# Mutating a helical minibinder against SecB

The surface that this binder covers on SecB, the bacterial protein-export chaperone, is mostly a sheet of strands, with a short stretch of helix beside it. Small and hydrophobic side chains lie across the sheet, bordered by polar and charged ones.

The target sequence is: MKFKEFALLKLNFDLNDDFKVEDTDTNIEMTPEITMSHQFIEEKKQLVVVLGLRQLTGNIPYRFEIKAGSLFQFANIPEENILKQLATINCPAIIFPYVRETIADLTRRAGFPPLHLDPINFIQLAKEREIQQKKKVGESEKIAE

The starting binder, 77 residues long, is: SNRIARDMRRKLMELRAAGELTAEVAEEAIEEYDEEVEEEEGELSEEEKEEFESLFTRMTFMLIIIREEEAEAAAAQ

The binder lays its third helix on this surface. Its Phe56, Thr60, Phe61, Ile64 and Ile65 pack against SecB, while Arg67, Glu68, Glu69 and Glu72 add hydrogen bonds and salt bridges. Each trial mutates the running best, initially the starting binder, and is compared with it. All structures and changes in binding described here come from computation, not from experiment.

## Trial 1: Phe61Pro and Glu68Ser

With Phe61Pro and Glu68Ser, the design is far less likely to bind, by the model. Binder Phe61 rests on target Leu9, Val48, Gly69 and Ser70, while binder Glu68 hydrogen-bonds to target Ser37 and pairs with Lys67. The variant cannot be placed reliably, so its contacts are unknown. Proline removes the aromatic ring and may kink the helix, and serine loses reach and charge; either could contribute.

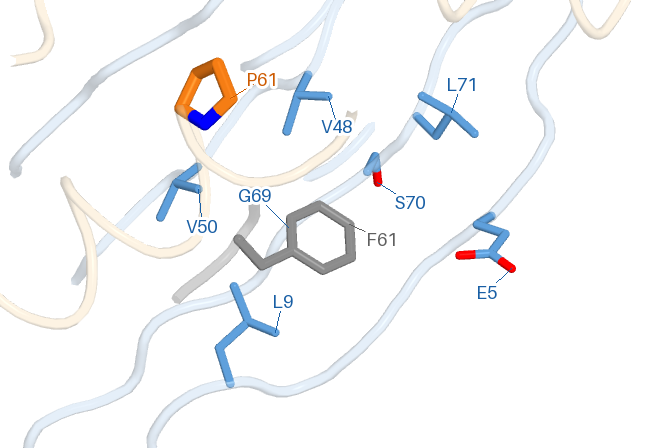
Phe61Pro laid onto the earlier pose, with the old side chain gray, the new one orange and target residues, including Leu9, Val48 and Gly69, blue. These views use one predicted model apiece and draw its polar contacts as dashes; the text counts only contacts that most of the models share.

## Trial 2: Ile65Asp

Ile65Asp makes binding much less likely in the model. The binder's isoleucine sits against target Leu9 and Lys67, and no dependable pose emerges without it. Although aspartate might pair with the lysine, burying a charge beside leucine probably costs more than it gains.

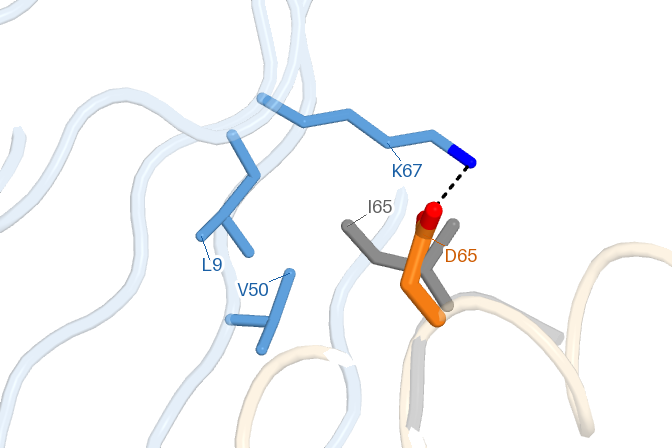
Ile65Asp beside target Leu9, Val50 and Lys67.

## Trial 3: Phe56Ile and Phe61Leu

Phe56Ile and Phe61Leu together leave the design far less likely to bind, by the model. Binder Phe56 normally leans on target Ile41 and Lys44, and binder Phe61 on the sheet. Both replacements are hydrophobic, yet the placement becomes uncertain, suggesting that size or shape matters at one or both positions.

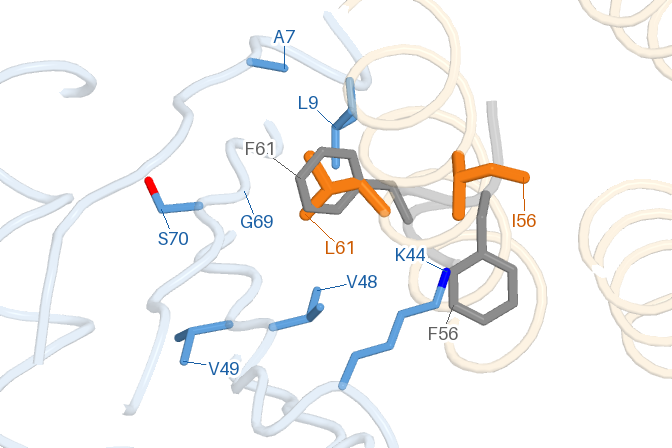
Phe56Ile and Phe61Leu with target Leu9, Lys44, Val48 and Gly69.

## Trial 4: Phe61His

The model finds the Phe61His variant much less likely to bind. Histidine keeps a flat ring but is smaller and more polar, which plausibly suits target Leu9 and Val48 poorly. Its own contacts cannot be assigned with confidence.

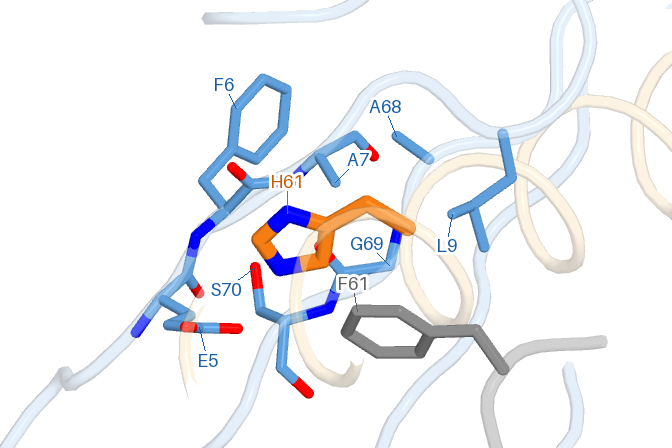
Phe61His laid onto the earlier pose, near target Ala7, Leu9, Gly69 and Ser70.

## Trial 5: Arg58Glu and Glu68Ile

Predicted binding becomes far less likely with Arg58Glu and Glu68Ile. Binder Arg58 only grazes target Glu5 and Ala7, but a glutamate there might repel Glu5. Isoleucine at binder position 68 cannot make the polar links to target Ser37 and Lys67. No clear pose results, and the two effects cannot be separated.

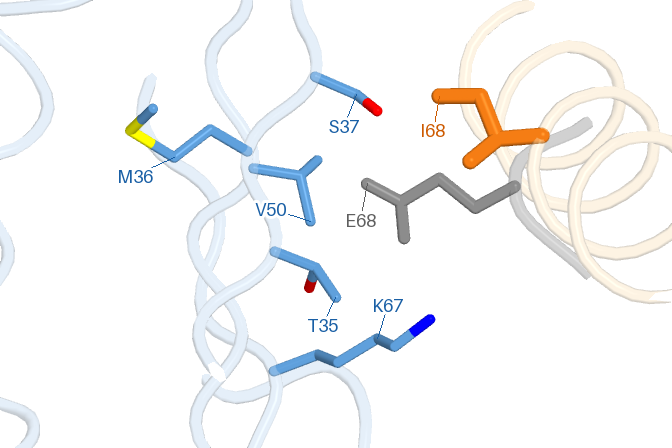
Glu68Ile laid onto the earlier pose, near target Ser37, Val50 and Lys67.

## Trial 6: Phe61Leu

Phe61Leu alone is far less likely to bind, by the model, and has no settled pose. Leucine probably cannot cover target Gly69 and Ser70 as a broad ring does. This mutation is enough to account for trial 3, which therefore says little about Phe56Ile.

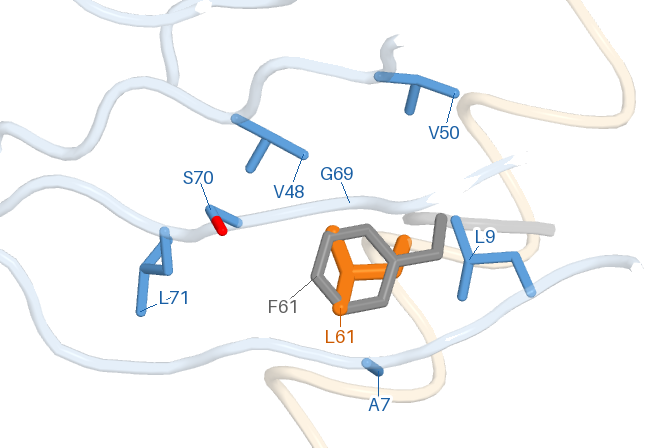
Phe61Leu among target Leu9, Val48, Gly69 and Ser70.

## Trial 7: Glu68Gln and Glu69Arg

Combining Glu68Gln with Glu69Arg sharply lowers the modelled likelihood of binding. These binder glutamates form salt bridges with target Lys67 and Lys10, respectively. Neutralizing one and reversing the other may set positive charge against both lysines, though the variant's pose is too uncertain to show it.

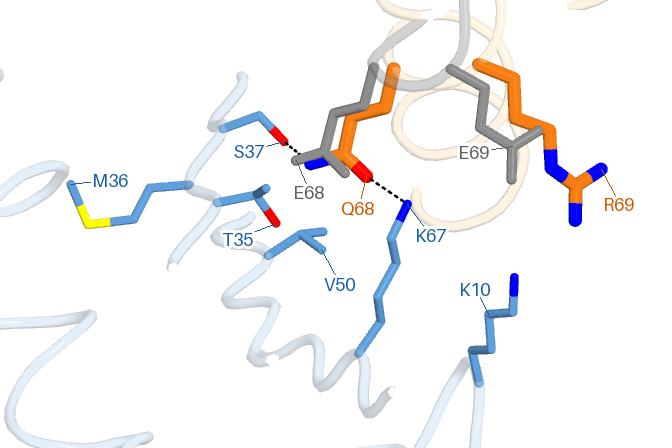
Glu68Gln and Glu69Arg with target Lys10, Ser37 and Lys67.

## Trial 8: Arg67Leu and Glu72Trp

A design carrying Arg67Leu and Glu72Trp is much less likely to bind, according to the model. Binder Arg67 hydrogen-bonds to target Gln39 and the backbone of His38, and binder Glu72 pairs with target Arg54. The hydrophobic replacements presumably give up these links, and no trustworthy arrangement takes their place.

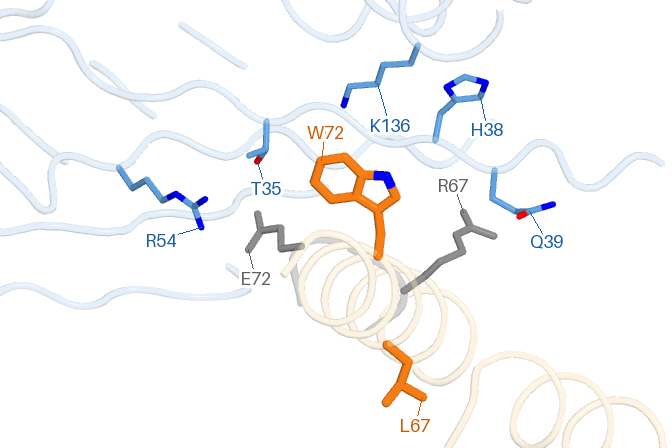
Arg67Leu and Glu72Trp laid onto the earlier pose, with target His38, Gln39 and Arg54.

## Trial 9: Glu68His

Glu68His leaves the design about as likely to bind, by the model. The binder adopts a different pose, in which histidine lacks the salt bridge to target Lys67 but hydrogen-bonds to Ser37 and Gln39 and lies against Ser37, His38 and Val48. These contacts may compensate, so a negative charge here appears dispensable. The mutation is not kept.

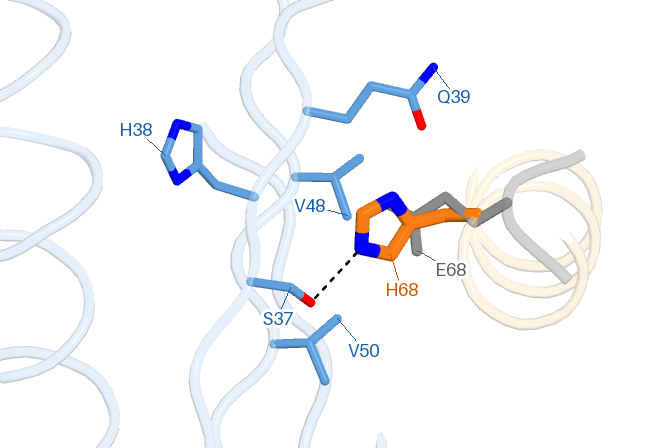
Glu68His, with the old binder laid onto the new pose, near target Ser37, His38 and Gln39.

## Trial 10: Glu69Asp

With Glu69Asp, the predicted chance of binding is essentially unchanged. The shorter binder side chain swaps a salt bridge with target Lys10 for one with Lys67, apparently an even trade. The starting binder remains the running best.

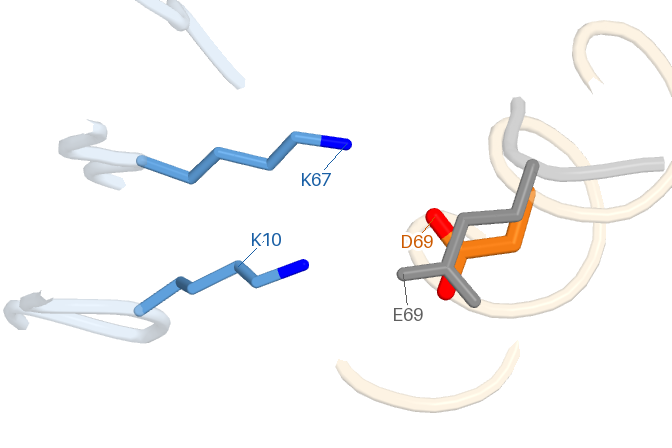
Glu69Asp with target Lys10 and Lys67.

## Trial 11: Ile64Ala

By the model, Ile64Ala makes the design far less likely to bind. Binder Ile64 fits against target Gln39, Val48 and Val50. Alanine favors helices but is probably too short to fill that space, and the variant finds no reliable position.

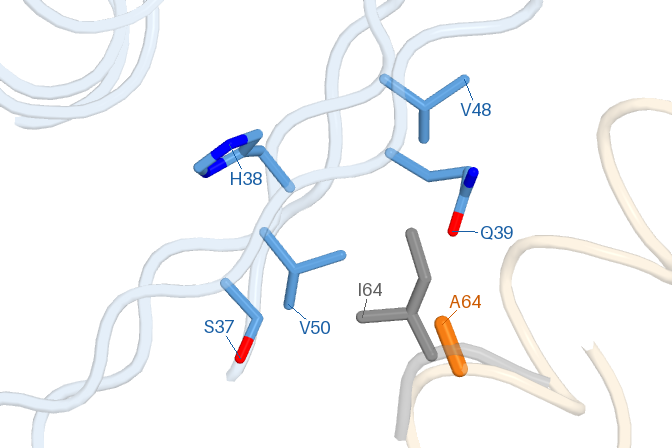
Ile64Ala laid onto the earlier pose, over target Gln39, Val48 and Val50.

## Trial 12: Glu20Met and Glu68Arg

Glu20Met with Glu68Arg is much less likely to bind in the model. Binder Glu20, in a loop, only brushes target Gln39, whereas arginine at binder position 68 would put a positive charge near target Lys67. Repulsion is a reasonable guess, but neither mutation is tested alone and the new pose is uncertain.

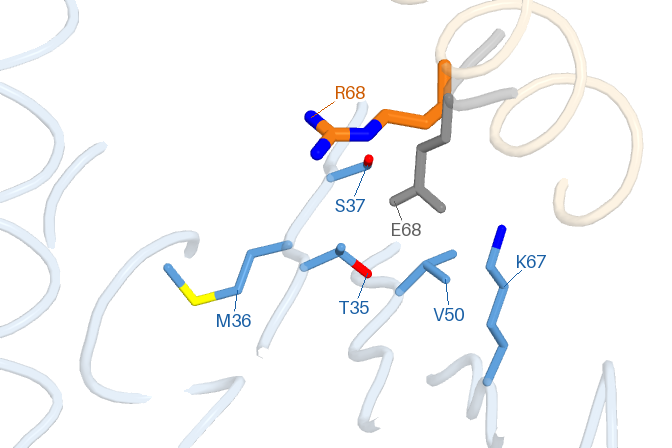
Glu68Arg near target Ser37, Val50 and Lys67.

## Trial 13: Phe61Trp

Phe61Trp makes the design more likely to bind, by the model. Tryptophan retains the contacts with target Leu9, Val48, Gly69 and Ser70, extends to Glu5 and Ala7, and hydrogen-bonds to the backbone of Ser70. Small target side chains seem to leave room for a broad ring, which would also explain why proline, histidine and leucine fall short. Although binder Ile64 loses its packing against target Gln39, this variant becomes the running best.

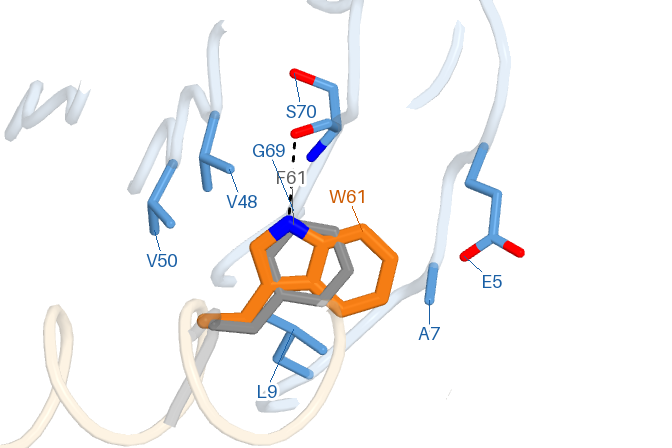
Phe61Trp with target Glu5, Ala7, Leu9, Val48 and Ser70.

## Trial 14: Arg67Phe and Glu72Phe

Adding Arg67Phe and Glu72Phe makes predicted binding far less likely. In the running best, binder Arg67 only skims target Gln39, while binder Glu72 still pairs with target Arg54, despite lying near the like-charged Glu33. The variant has no convincing pose. As in trial 8, hydrophobic groups may be ill suited to this polar region.

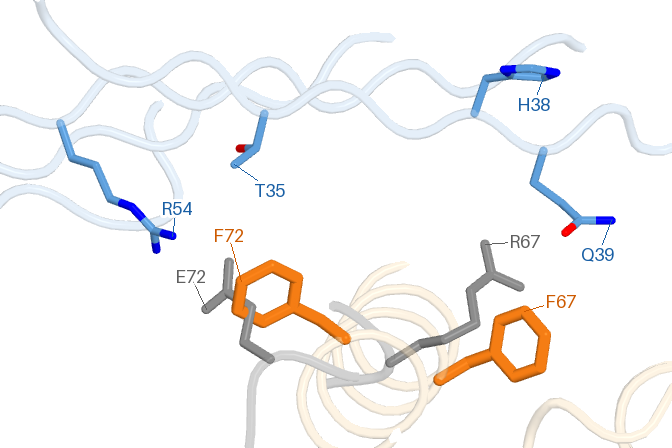
Arg67Phe and Glu72Phe laid onto the earlier pose, near target His38, Gln39 and Arg54.

## Trial 15: Phe52Asn and Thr60Gln

With Phe52Asn and Thr60Gln, the design is far more likely to bind, by the model. Binder Phe52 hardly reaches target Lys44, and asparagine there makes no lasting contact. Binder Thr60 rests on target Val48, while the longer glutamine also reaches Ile41.

Elsewhere, binder Ile64 gains packing against target His38, and binder Asp34 in the second helix pairs with target Lys44, though it also approaches the like-charged Glu43. Binder Lys11 loses its salt bridge to that glutamate. Wider packing and a small resettling may explain the gain, but neither mutation can take the credit alone. Both join Phe61Trp in the running best.

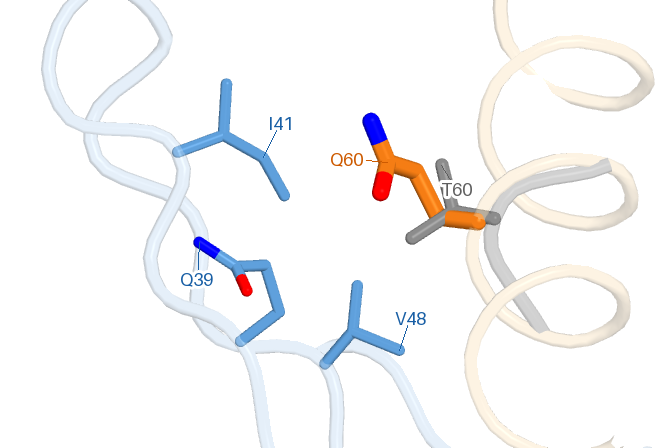
Thr60Gln beside target Gln39, Ile41 and Val48.

## Trial 16: Ser45Thr

Ser45Thr is about as likely to bind as the running best, by the model. Neither side chain at this binder loop position holds a contact with SecB, which fits the lack of effect. Serine stays.

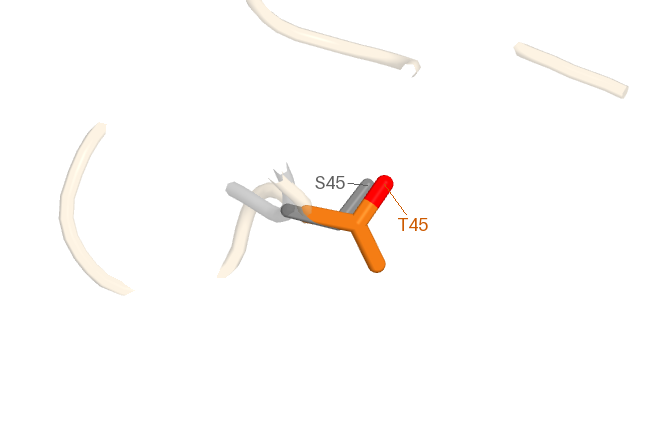
Ser45Thr, with no target residue close enough to draw.

## Trial 17: Glu24Lys and Arg67Gln

The model judges Glu24Lys with Arg67Gln far less likely to bind. Binder Glu24, in the second helix, has no persistent target contact, and binder Arg67 meets target Gln39 only lightly. These contacts do not explain the result, and the variant cannot be confidently placed. Neither mutation is kept.

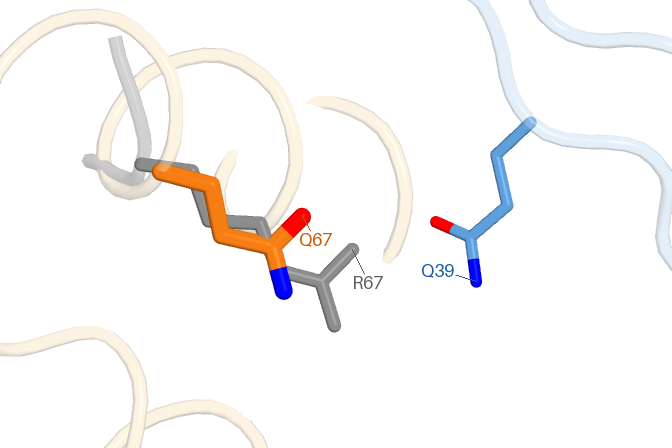
Arg67Gln beside target Gln39.

## The resulting design

The best design overall comes from trial 15 and carries Phe52Asn, Thr60Gln and Phe61Trp. By the model, it is far more likely to bind than the starting binder, and its interface is predicted with confidence.

Its sequence is: SNRIARDMRRKLMELRAAGELTAEVAEEAIEEYDEEVEEEEGELSEEEKEENESLFTRMQWMLIIIREEEAEAAAAQ

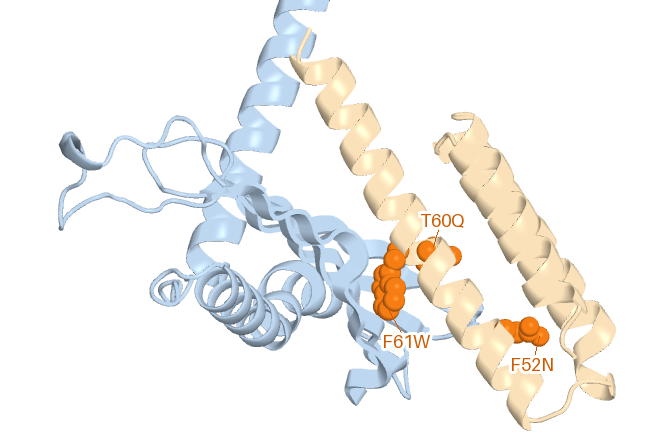
The whole final complex, with SecB pale blue, the binder pale orange and side chains that differ from the start as orange spheres.

## What SecB wants from a binder

The predictions favor a helix that presses substantial hydrophobic side chains onto the sheet. Binder position 61 does best with tryptophan, which spreads over target Ala7, Leu9, Val48 and Gly69 and hydrogen-bonds to the Ser70 backbone. Isoleucines at binder positions 64 and 65 cover target Val48, Val50 and Leu9. Binder Phe56 and Thr57 extend the packing, though neither is tested alone, and Gln60 is favored together with Asn52.

Around this core, the predictions favor polar side chains. Binder position 68 accepts glutamate or histidine, both hydrogen-bonding to target Ser37, and position 69 accepts either acidic residue. Binder Arg67 and Glu72, the latter paired with target Arg54, are best retained, although that evidence comes only from double mutations.

The changes to avoid, by these predictions, are a smaller side chain at binder position 61, alanine at 64, aspartate at 65, and hydrophobic replacements at 67 and 72 together. Positive charge facing target Lys10 and Lys67 is probably unfavorable as well.